Nanobody substitutions at the surface of a DUF7662 domain

The surface covered by this nanobody consists of helical segments and their neighbouring loops on a DUF7662 domain-containing protein from unclassified Acidobacteriota. The helices present hydrophobic side chains among polar and basic ones, while the loops contribute prolines and aspartates. All structures here are computed, and every outcome reflects a prediction about the interface, with no affinity measured.

The target, possibly one domain of the full protein: MTMPASSLFAMPAEFRSLYKYLHDRYADTVVLTFTEMEDLLGFALPDVARVEQAWWANADPDSPSPQSLSWMQADRTATPRLPAQVVVFERTSD

The starting nanobody: DVQLVESGGGLVQPGGSLRLSCAASESRFYRYFMAWYRQGPGEQRELVAVILRGGRTQYADSVKGRFTISRDNAKNMVYLLMSNLRPEDTAVYYCNRLFDDPWGQGTQVTVSS

Predicted structure:
Amino acid sequence: MTMPASSLFAMPAEFRSLYKYLHDRYADTVVLTFTEMEDLLGFALPDVARVEQAWWANADPDSPSPQSLSWMQADRTATPRLPAQVVVFERTSD
Amino acid sequence: DVQLVESGGGLVQPGGSLRLSCAASESRFYRYFMAWYRQGPGEQRELVAVILRGGRTQYADSVKGRFTISRDNAKNMVYLLMSNLRPEDTAVYYCNRLFDDPWGQGTQVTVSS
Repeated sequence: MTMPASSLFAMPAEFRSLYKYLHDRYADTVVLTFTEMEDLLGFALPDVARVEQAWWANADPDSPSPQSLSWMQADRTATPRLPAQVVVFERTSD
Repeated sequence: DVQLVESGGGLVQPGGSLRLSCAASESRFYRYFMAWYRQGPGEQRELVAVILRGGRTQYADSVKGRFTISRDNAKNMVYLLMSNLRPEDTAVYYCNRLFDDPWGQGTQVTVSS
């Protein structure tokens, strides 16, 4: 986590592609391998994302991580399956 | 598919003020980070202000101290209060969820010297 979420004007636009992908999916459950996620993003996931559950957590609403903005804005939560190197994005229910 | 409607633009003199409004259609508005964008004549669209789900705000350097973004989750509204307007603030202003492209027609603000 190299940039604080409070600096949204400086945040790279690359997480916008993940947001657009998740927003455009009709399915309630979207499963992406880490390789597929990297293809969407155009860059490699940081090492911490491959080993730490916390990197995938939904952040404080006033201090979100850059990555969590993409799925939170798409009305989803992320659940990584770290040994399998996949992430499950579930639509948030009402 | 239009879910956001901008209003409140107009013609003002330099130094004047306007308040823009953005009405969201029904849904879970409180879950989204919201933003105002603007696009001046012949210019690329730029991010102007962001309001986070908890109410914290961020601004482009060009508008800091002059513009204030706010939200009313009970009414599904976002506002942009613009003060001390300058001719370079002339643009079509769009409201959208952060990371989305604007979909509406926006609202025209013209600052005439």

Numbering is sequential along each chain and follows no antibody scheme. In the starting model, the binder's CDR1 lies against target Q73, D75 and the C-terminal tail. CDR2 covers target L8, F9 and the loop around D62, while CDR3 reaches target M11, R16, Y19 and L69. Each mutant is made from and compared with the reference, the best design up to that point, beginning with the starting nanobody.

1. R56S/Q58D comes out level in the prediction, and the reference stands. Binder R56 rests against target D62 and hydrogen-bonds to it through its own backbone, whereas serine retains only a hydrogen bond. At binder position 58, the shorter aspartate still meets target F9 but loses glutamine's contact with target L8, including a bond to its backbone. Together these losses carry no evident cost.

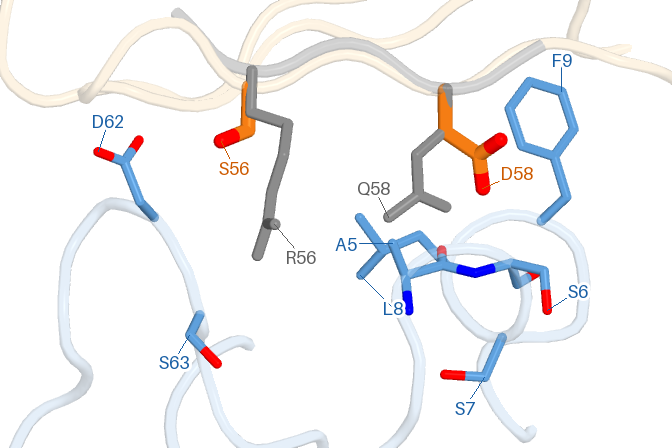
R56S/Q58D is shown near target L8, F9 and D62, with old side chains in gray, new ones in orange and target residues in blue. Each close-up shows one of several predicted models, with close polar atoms joined by dashes; the description keeps to bonds found in a majority of the models.

2. L52T is expected to help and enters the reference. The binder's leucine lies against target L8 and D62. Threonine gives up L8 but adds a hydrogen bond to D62, and binder F33 gains contact with target L8 and P61. The backbones of binder G55 and R56 lose their bonds to target D62. A small hydroxyl-bearing side chain may suit the edge of this acidic loop better than a purely hydrophobic one.

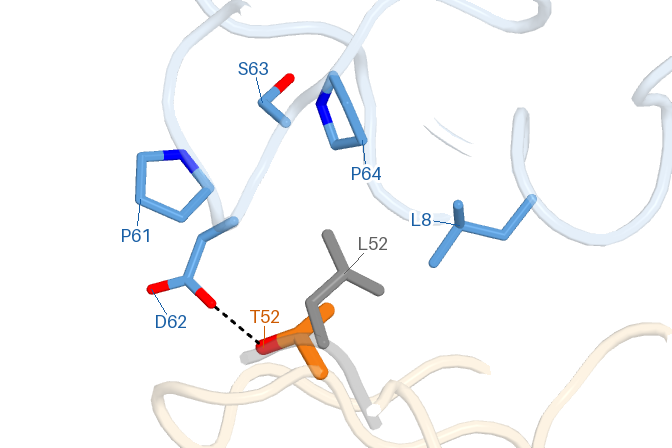
L52T is shown beside target L8, P61, D62 and P64.

3. Q58E makes no appreciable difference to the prediction and is not kept. Binder Q58 hydrogen-bonds to the backbone of target A5, S6 and L8. Glutamate preserves the L8 bond and the contact with target F9, but exchanges the other bonds for one to target S7. Elsewhere, binder D100 gains a salt bridge to target K20, and binder R53 leaves target P61. The gains and losses appear to balance.

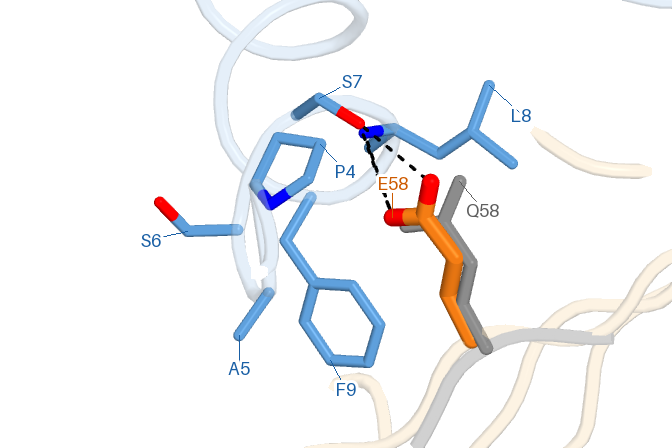
Q58E is shown along target residues P4 to F9.

4. D100A comes out ahead in the prediction and is carried forward. The binder's aspartate both touches and hydrogen-bonds to target Y19, while alanine keeps only the nonpolar contact. One interpretation is that the bond does not repay the cost of stripping water from a carboxylate beside an aromatic ring, a cost that a methyl group avoids.

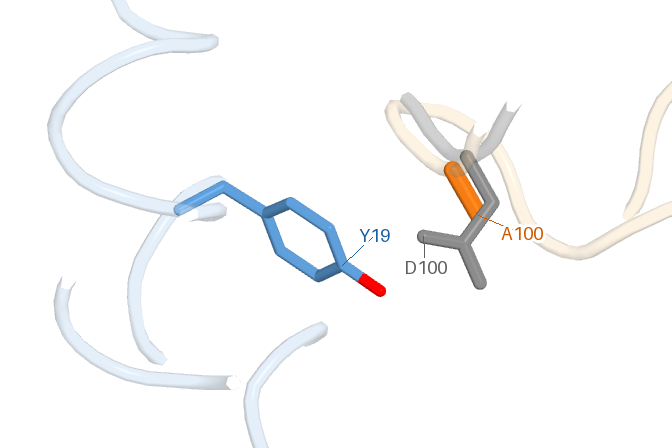
D100A is shown next to target Y19.

5. R53Q/Q58E/F99A is expected to hurt, so the reference is unchanged. Binder F99 nestles among target M11, P12, R16, Y19, L69, S70 and Q73, whereas alanine only grazes R16 and Y19. Binder Q53 meets target P61, and binder E58 bonds to target S7. Losing the ring's broad contact is a plausible cause, although this mutant cannot separate the three substitutions.

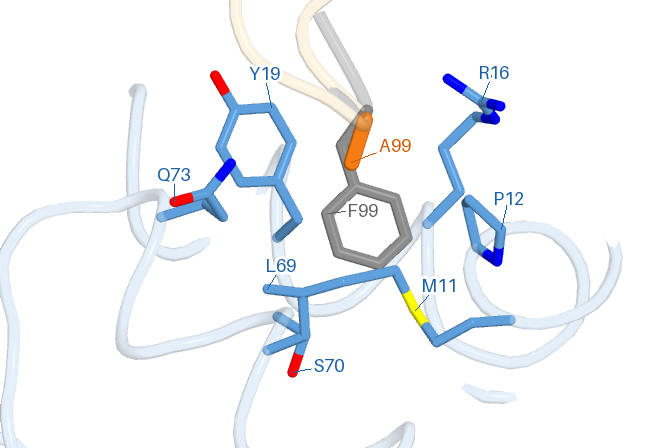
F99A is shown among target M11, P12, R16, Y19 and L69.

6. R28Y/L98T/F99W falls far behind in the prediction and is discarded. In the reference, binder R28 forms a salt bridge with target D75, binder L98 touches target P12, and binder F99 sits between target helices. The mutant cannot be placed reliably, so its contacts are unknown. The lost charge, the more polar threonine or the bulk of tryptophan could each contribute.

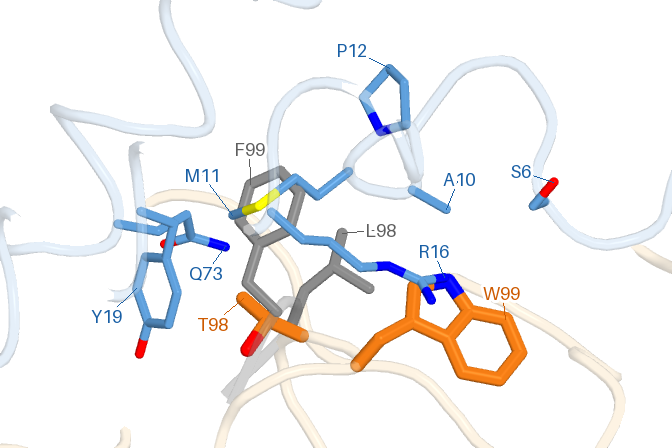
L98T/F99W is shown with target M11, P12, R16, Y19 and Q73.

7. Q58E/R97K is expected to help, and both substitutions join the reference. Binder E58 adds a hydrogen bond to target S7 while staying against L8 and F9. Binder K97 keeps arginine's bond to the backbone of target Q73, gives up its salt bridge to target D75 and bonds to target Y19. Q58E alone is neutral on an earlier reference, which suggests a role for lysine or for the pairing, but R97K is not isolated.

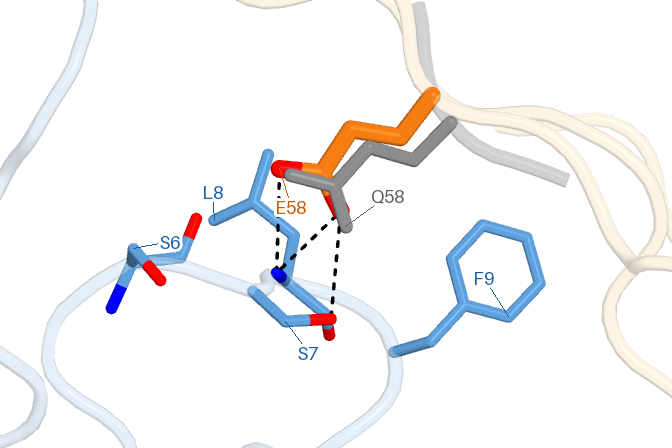
Q58E is shown beside target S6, S7, L8 and F9.

8. With R31E/R56W/F99P, the design comes out far behind in the prediction, and the reference holds. No dependable model of the complex emerges. The substitutions reverse the charge of binder R31, which bonds to the backbone of target S93 and D94, and replace an arginine beside target D62 with a bulky ring. Proline also lacks an amide hydrogen, which may disrupt the backbone bond from binder position 99 to target R16.

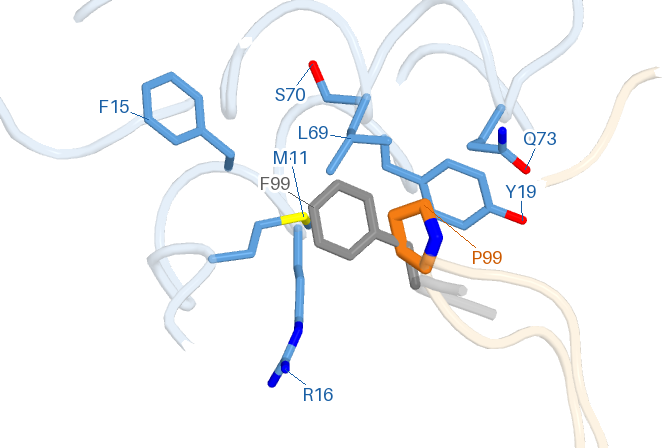
F99P is shown with target M11, F15, R16, Y19 and L69.

9. F99A alone is expected to hurt greatly and is not adopted. The binder's phenylalanine contacts target M11, F15, R16, Y19, L69 and S70, while alanine scarcely reaches R16 and no longer makes the backbone bond to it. Binder E58 also loses its bond to target S7. In this background, the ring appears to anchor CDR3 in a largely hydrophobic patch.

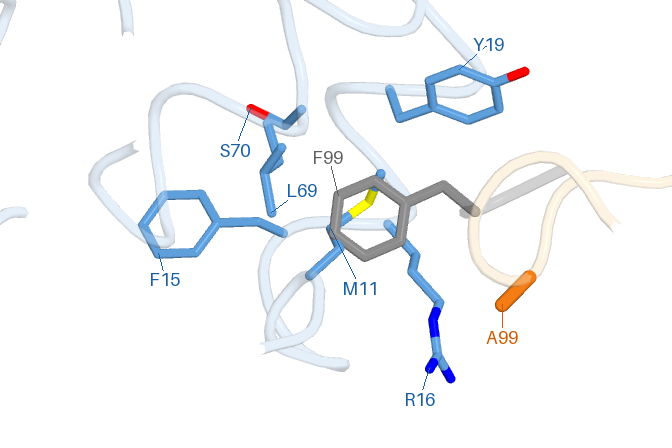
F99A is shown among target M11, F15, R16, Y19, L69 and S70.

10. Y59T leaves the prediction essentially unchanged, and the reference keeps its tyrosine. Either side chain at binder position 59 merely brushes target F9. A position so peripheral to the interface probably has little to gain or lose from this change in size.

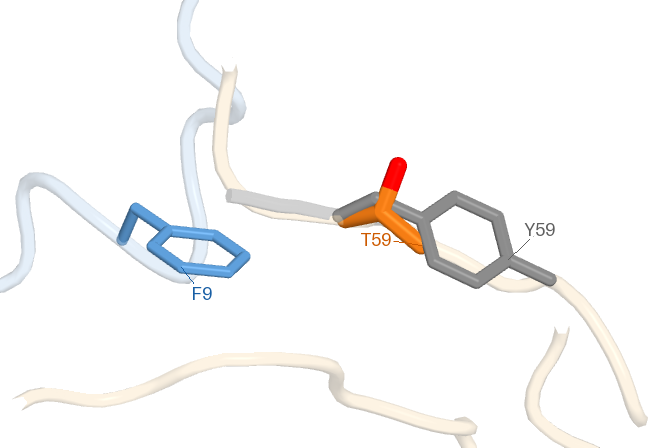
Y59T is shown near target F9.

11. F33T/F99A comes out even with the reference in the prediction and does not replace it. Binder T33 loses the ring's contacts with target L8, P61, P64 and L69 but keeps the backbone bond to target Q73. Binder T52 leaves target D62 for L8, P64 and the backbone of P61, and binder A99 rests against target M11 and Y19. Comparison with mutant 9 shows that F33T offsets the cost of F99A, perhaps by letting the binder settle so that alanine reaches the surface.

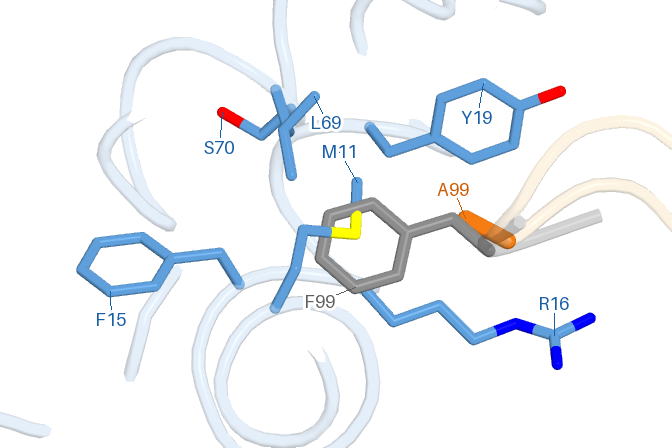
F99A is shown facing target M11, F15, R16, Y19 and L69.

12. R56S/F99A lands far behind in the prediction and is set aside. It removes the binder's arginine beside target D62 and its ring against target M11, Y19 and L69, and the resulting placement is too uncertain to assign contacts. Unlike F33T, R56S does not compensate for F99A.

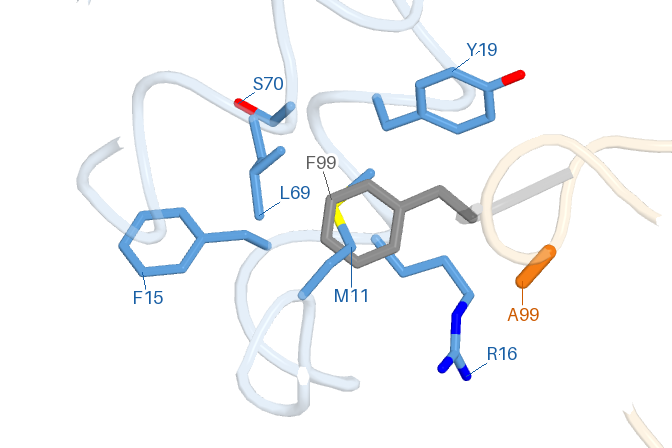
F99A is shown with target M11, R16, Y19, L69 and S70.

13. F33T/R56S/F99A comes out ahead in the prediction and becomes the reference. With both rings gone, binder T52 again trades target D62 for L8, P64 and a bond to the P61 backbone. Binder A99 touches target M11 and Y19 and retains the backbone bond to target R16, which mutant 11 lacks. Binder S56 keeps a bond to the backbone of target D62 without arginine's wider contact. Only R56S separates this design from mutant 11, so serine is favored in this setting, possibly because a short side chain eases the altered fit.

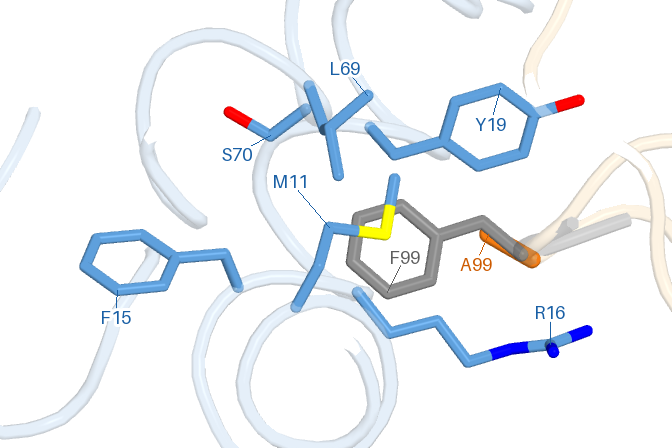
F99A is shown beside target M11, F15, R16, Y19 and L69.

14. R31T/R53K is expected to hurt severely, and both arginines stay. Binder R31 only skims target Q73, D75 and the tail, while binder R53 lies against target P61. The mutant has no trustworthy placement, and these modest contacts do not explain so large a loss. Longer-range attraction to the target's aspartates may matter, but neither substitution is tested alone.

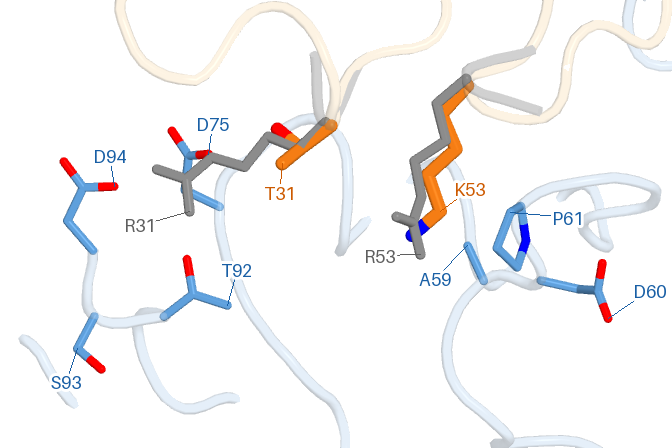
R31T/R53K is overlaid on the reference pose, near target P61, D75 and T92 to D94.

15. T33I puts the design far behind in the prediction and is not retained. Isoleucine keeps the binder's backbone bond to target Q73 and adds contact with target P64 and Q73. However, binder T52 loses target P64 and bonds again to D62, binder S56 loses its bond to that loop, and binder L98 leaves target M11. A new salt bridge from binder R31 to target D94 does not make up the difference. The larger side chain may obstruct the fit that threonine allows, as phenylalanine seems to do in mutant 12.

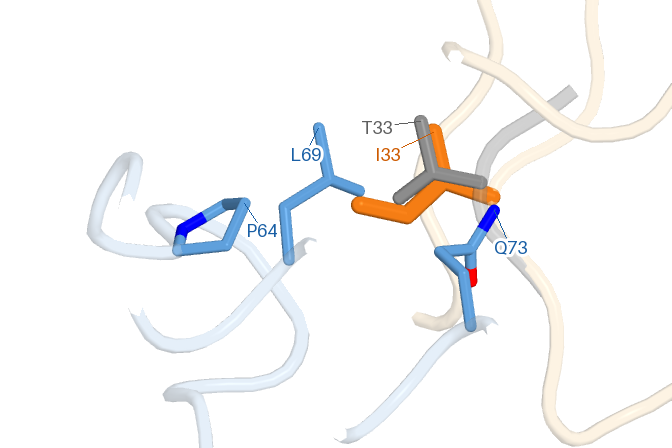
T33I is shown beside target P64, L69 and Q73.

16. V50Y/R53E/D101K is expected to hurt badly, leaving the reference in place. Binder V50 ordinarily touches target L8 and F9, binder R53 meets target P61, and binder D101 forms a salt bridge with target R16. The mutant's orientation is unresolved. Tyrosine may crowd the hydrophobic contact, and the charge reversals would put glutamate near the target's acidic loop and lysine near its R16, but their separate effects are unknown.

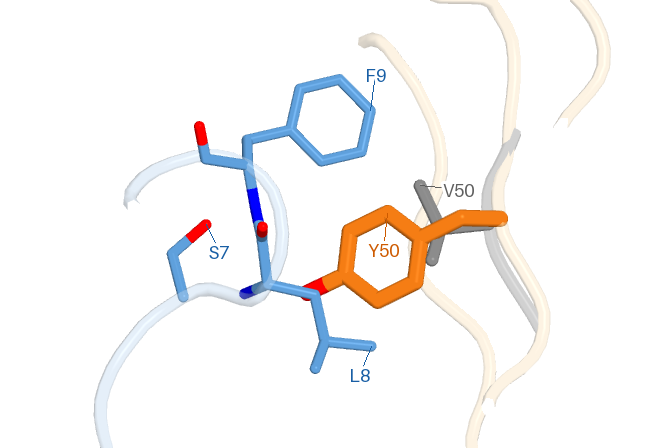
V50Y is overlaid on the reference pose, beside target S7, L8 and F9.

17. Y32T comes out far behind in the prediction, so tyrosine is retained. Binder Y32 lies across target Q73 and D75 and hydrogen-bonds to D75, whereas threonine hardly reaches either. Both side chains carry a hydroxyl, so the loss probably reflects the reach and flat surface that the ring supplies.

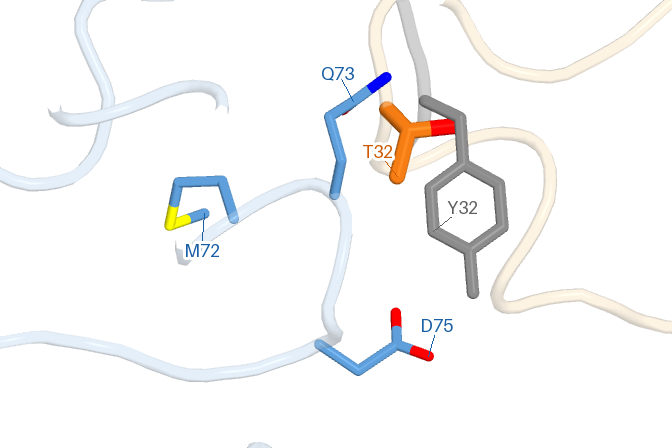
Y32T is shown near target M72, Q73 and D75.

The best design overall is mutant 13, which carries F33T/L52T/R56S/Q58E/R97K/F99A/D100A relative to the start. It comes out far ahead of the starting nanobody in the prediction, although confidence in its modelled interface is only moderate.

Its sequence: DVQLVESGGGLVQPGGSLRLSCAASESRFYRYTMAWYRQGPGEQRELVAVITRGGSTEYADSVKGRFTISRDNAKNMVYLLMSNLRPEDTAVYYCNKLAADPWGQGTQVTVSS

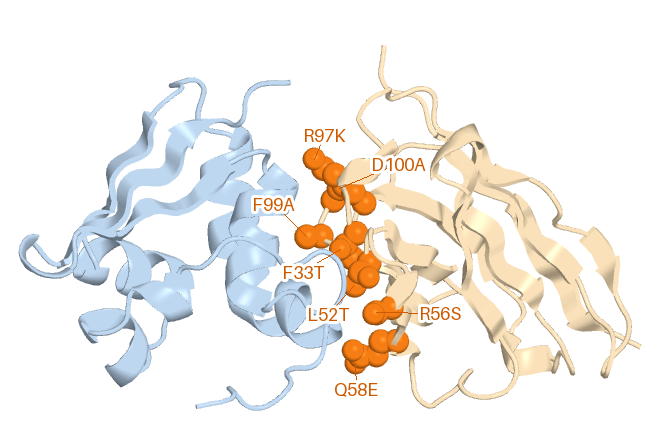
The final complex is shown with the target in pale blue, the binder in pale orange and the side chains that differ from the start as orange spheres.

Against this target, the predictions favor a binder that covers the hydrophobic patches with compact side chains and surrounds them with hydrogen bonds. Binder L47, V50 and A60 cover target F9, with binder E58 bonding alongside to target S7 and L8. Binder L98 and A99 cover target M11, P12 and Y19, and alanine is preferred to aspartate at position 100. Target Q73 bonds to binder K97 and to the backbones of binder T33 and L98. The binder's long aromatic Y32 reaches target D75, its acidic D101 pairs with target R16, and its small polar T52 and S56 fit the target loop from P61 to P64.

Binder positions 33, 56 and 99 are best chosen together. With phenylalanine at 33, the predictions favor phenylalanine at 99 as well, yet T33, S56 and A99 in combination come out ahead of that arrangement. They disfavor removing the ring at 99 alone, enlarging position 33 once 56 and 99 are small, and shortening Y32. Every mutant that alters binder R28, R31, R53 or D101 also falls behind, so keeping these residues is the cautious choice, although each is changed only alongside other substitutions.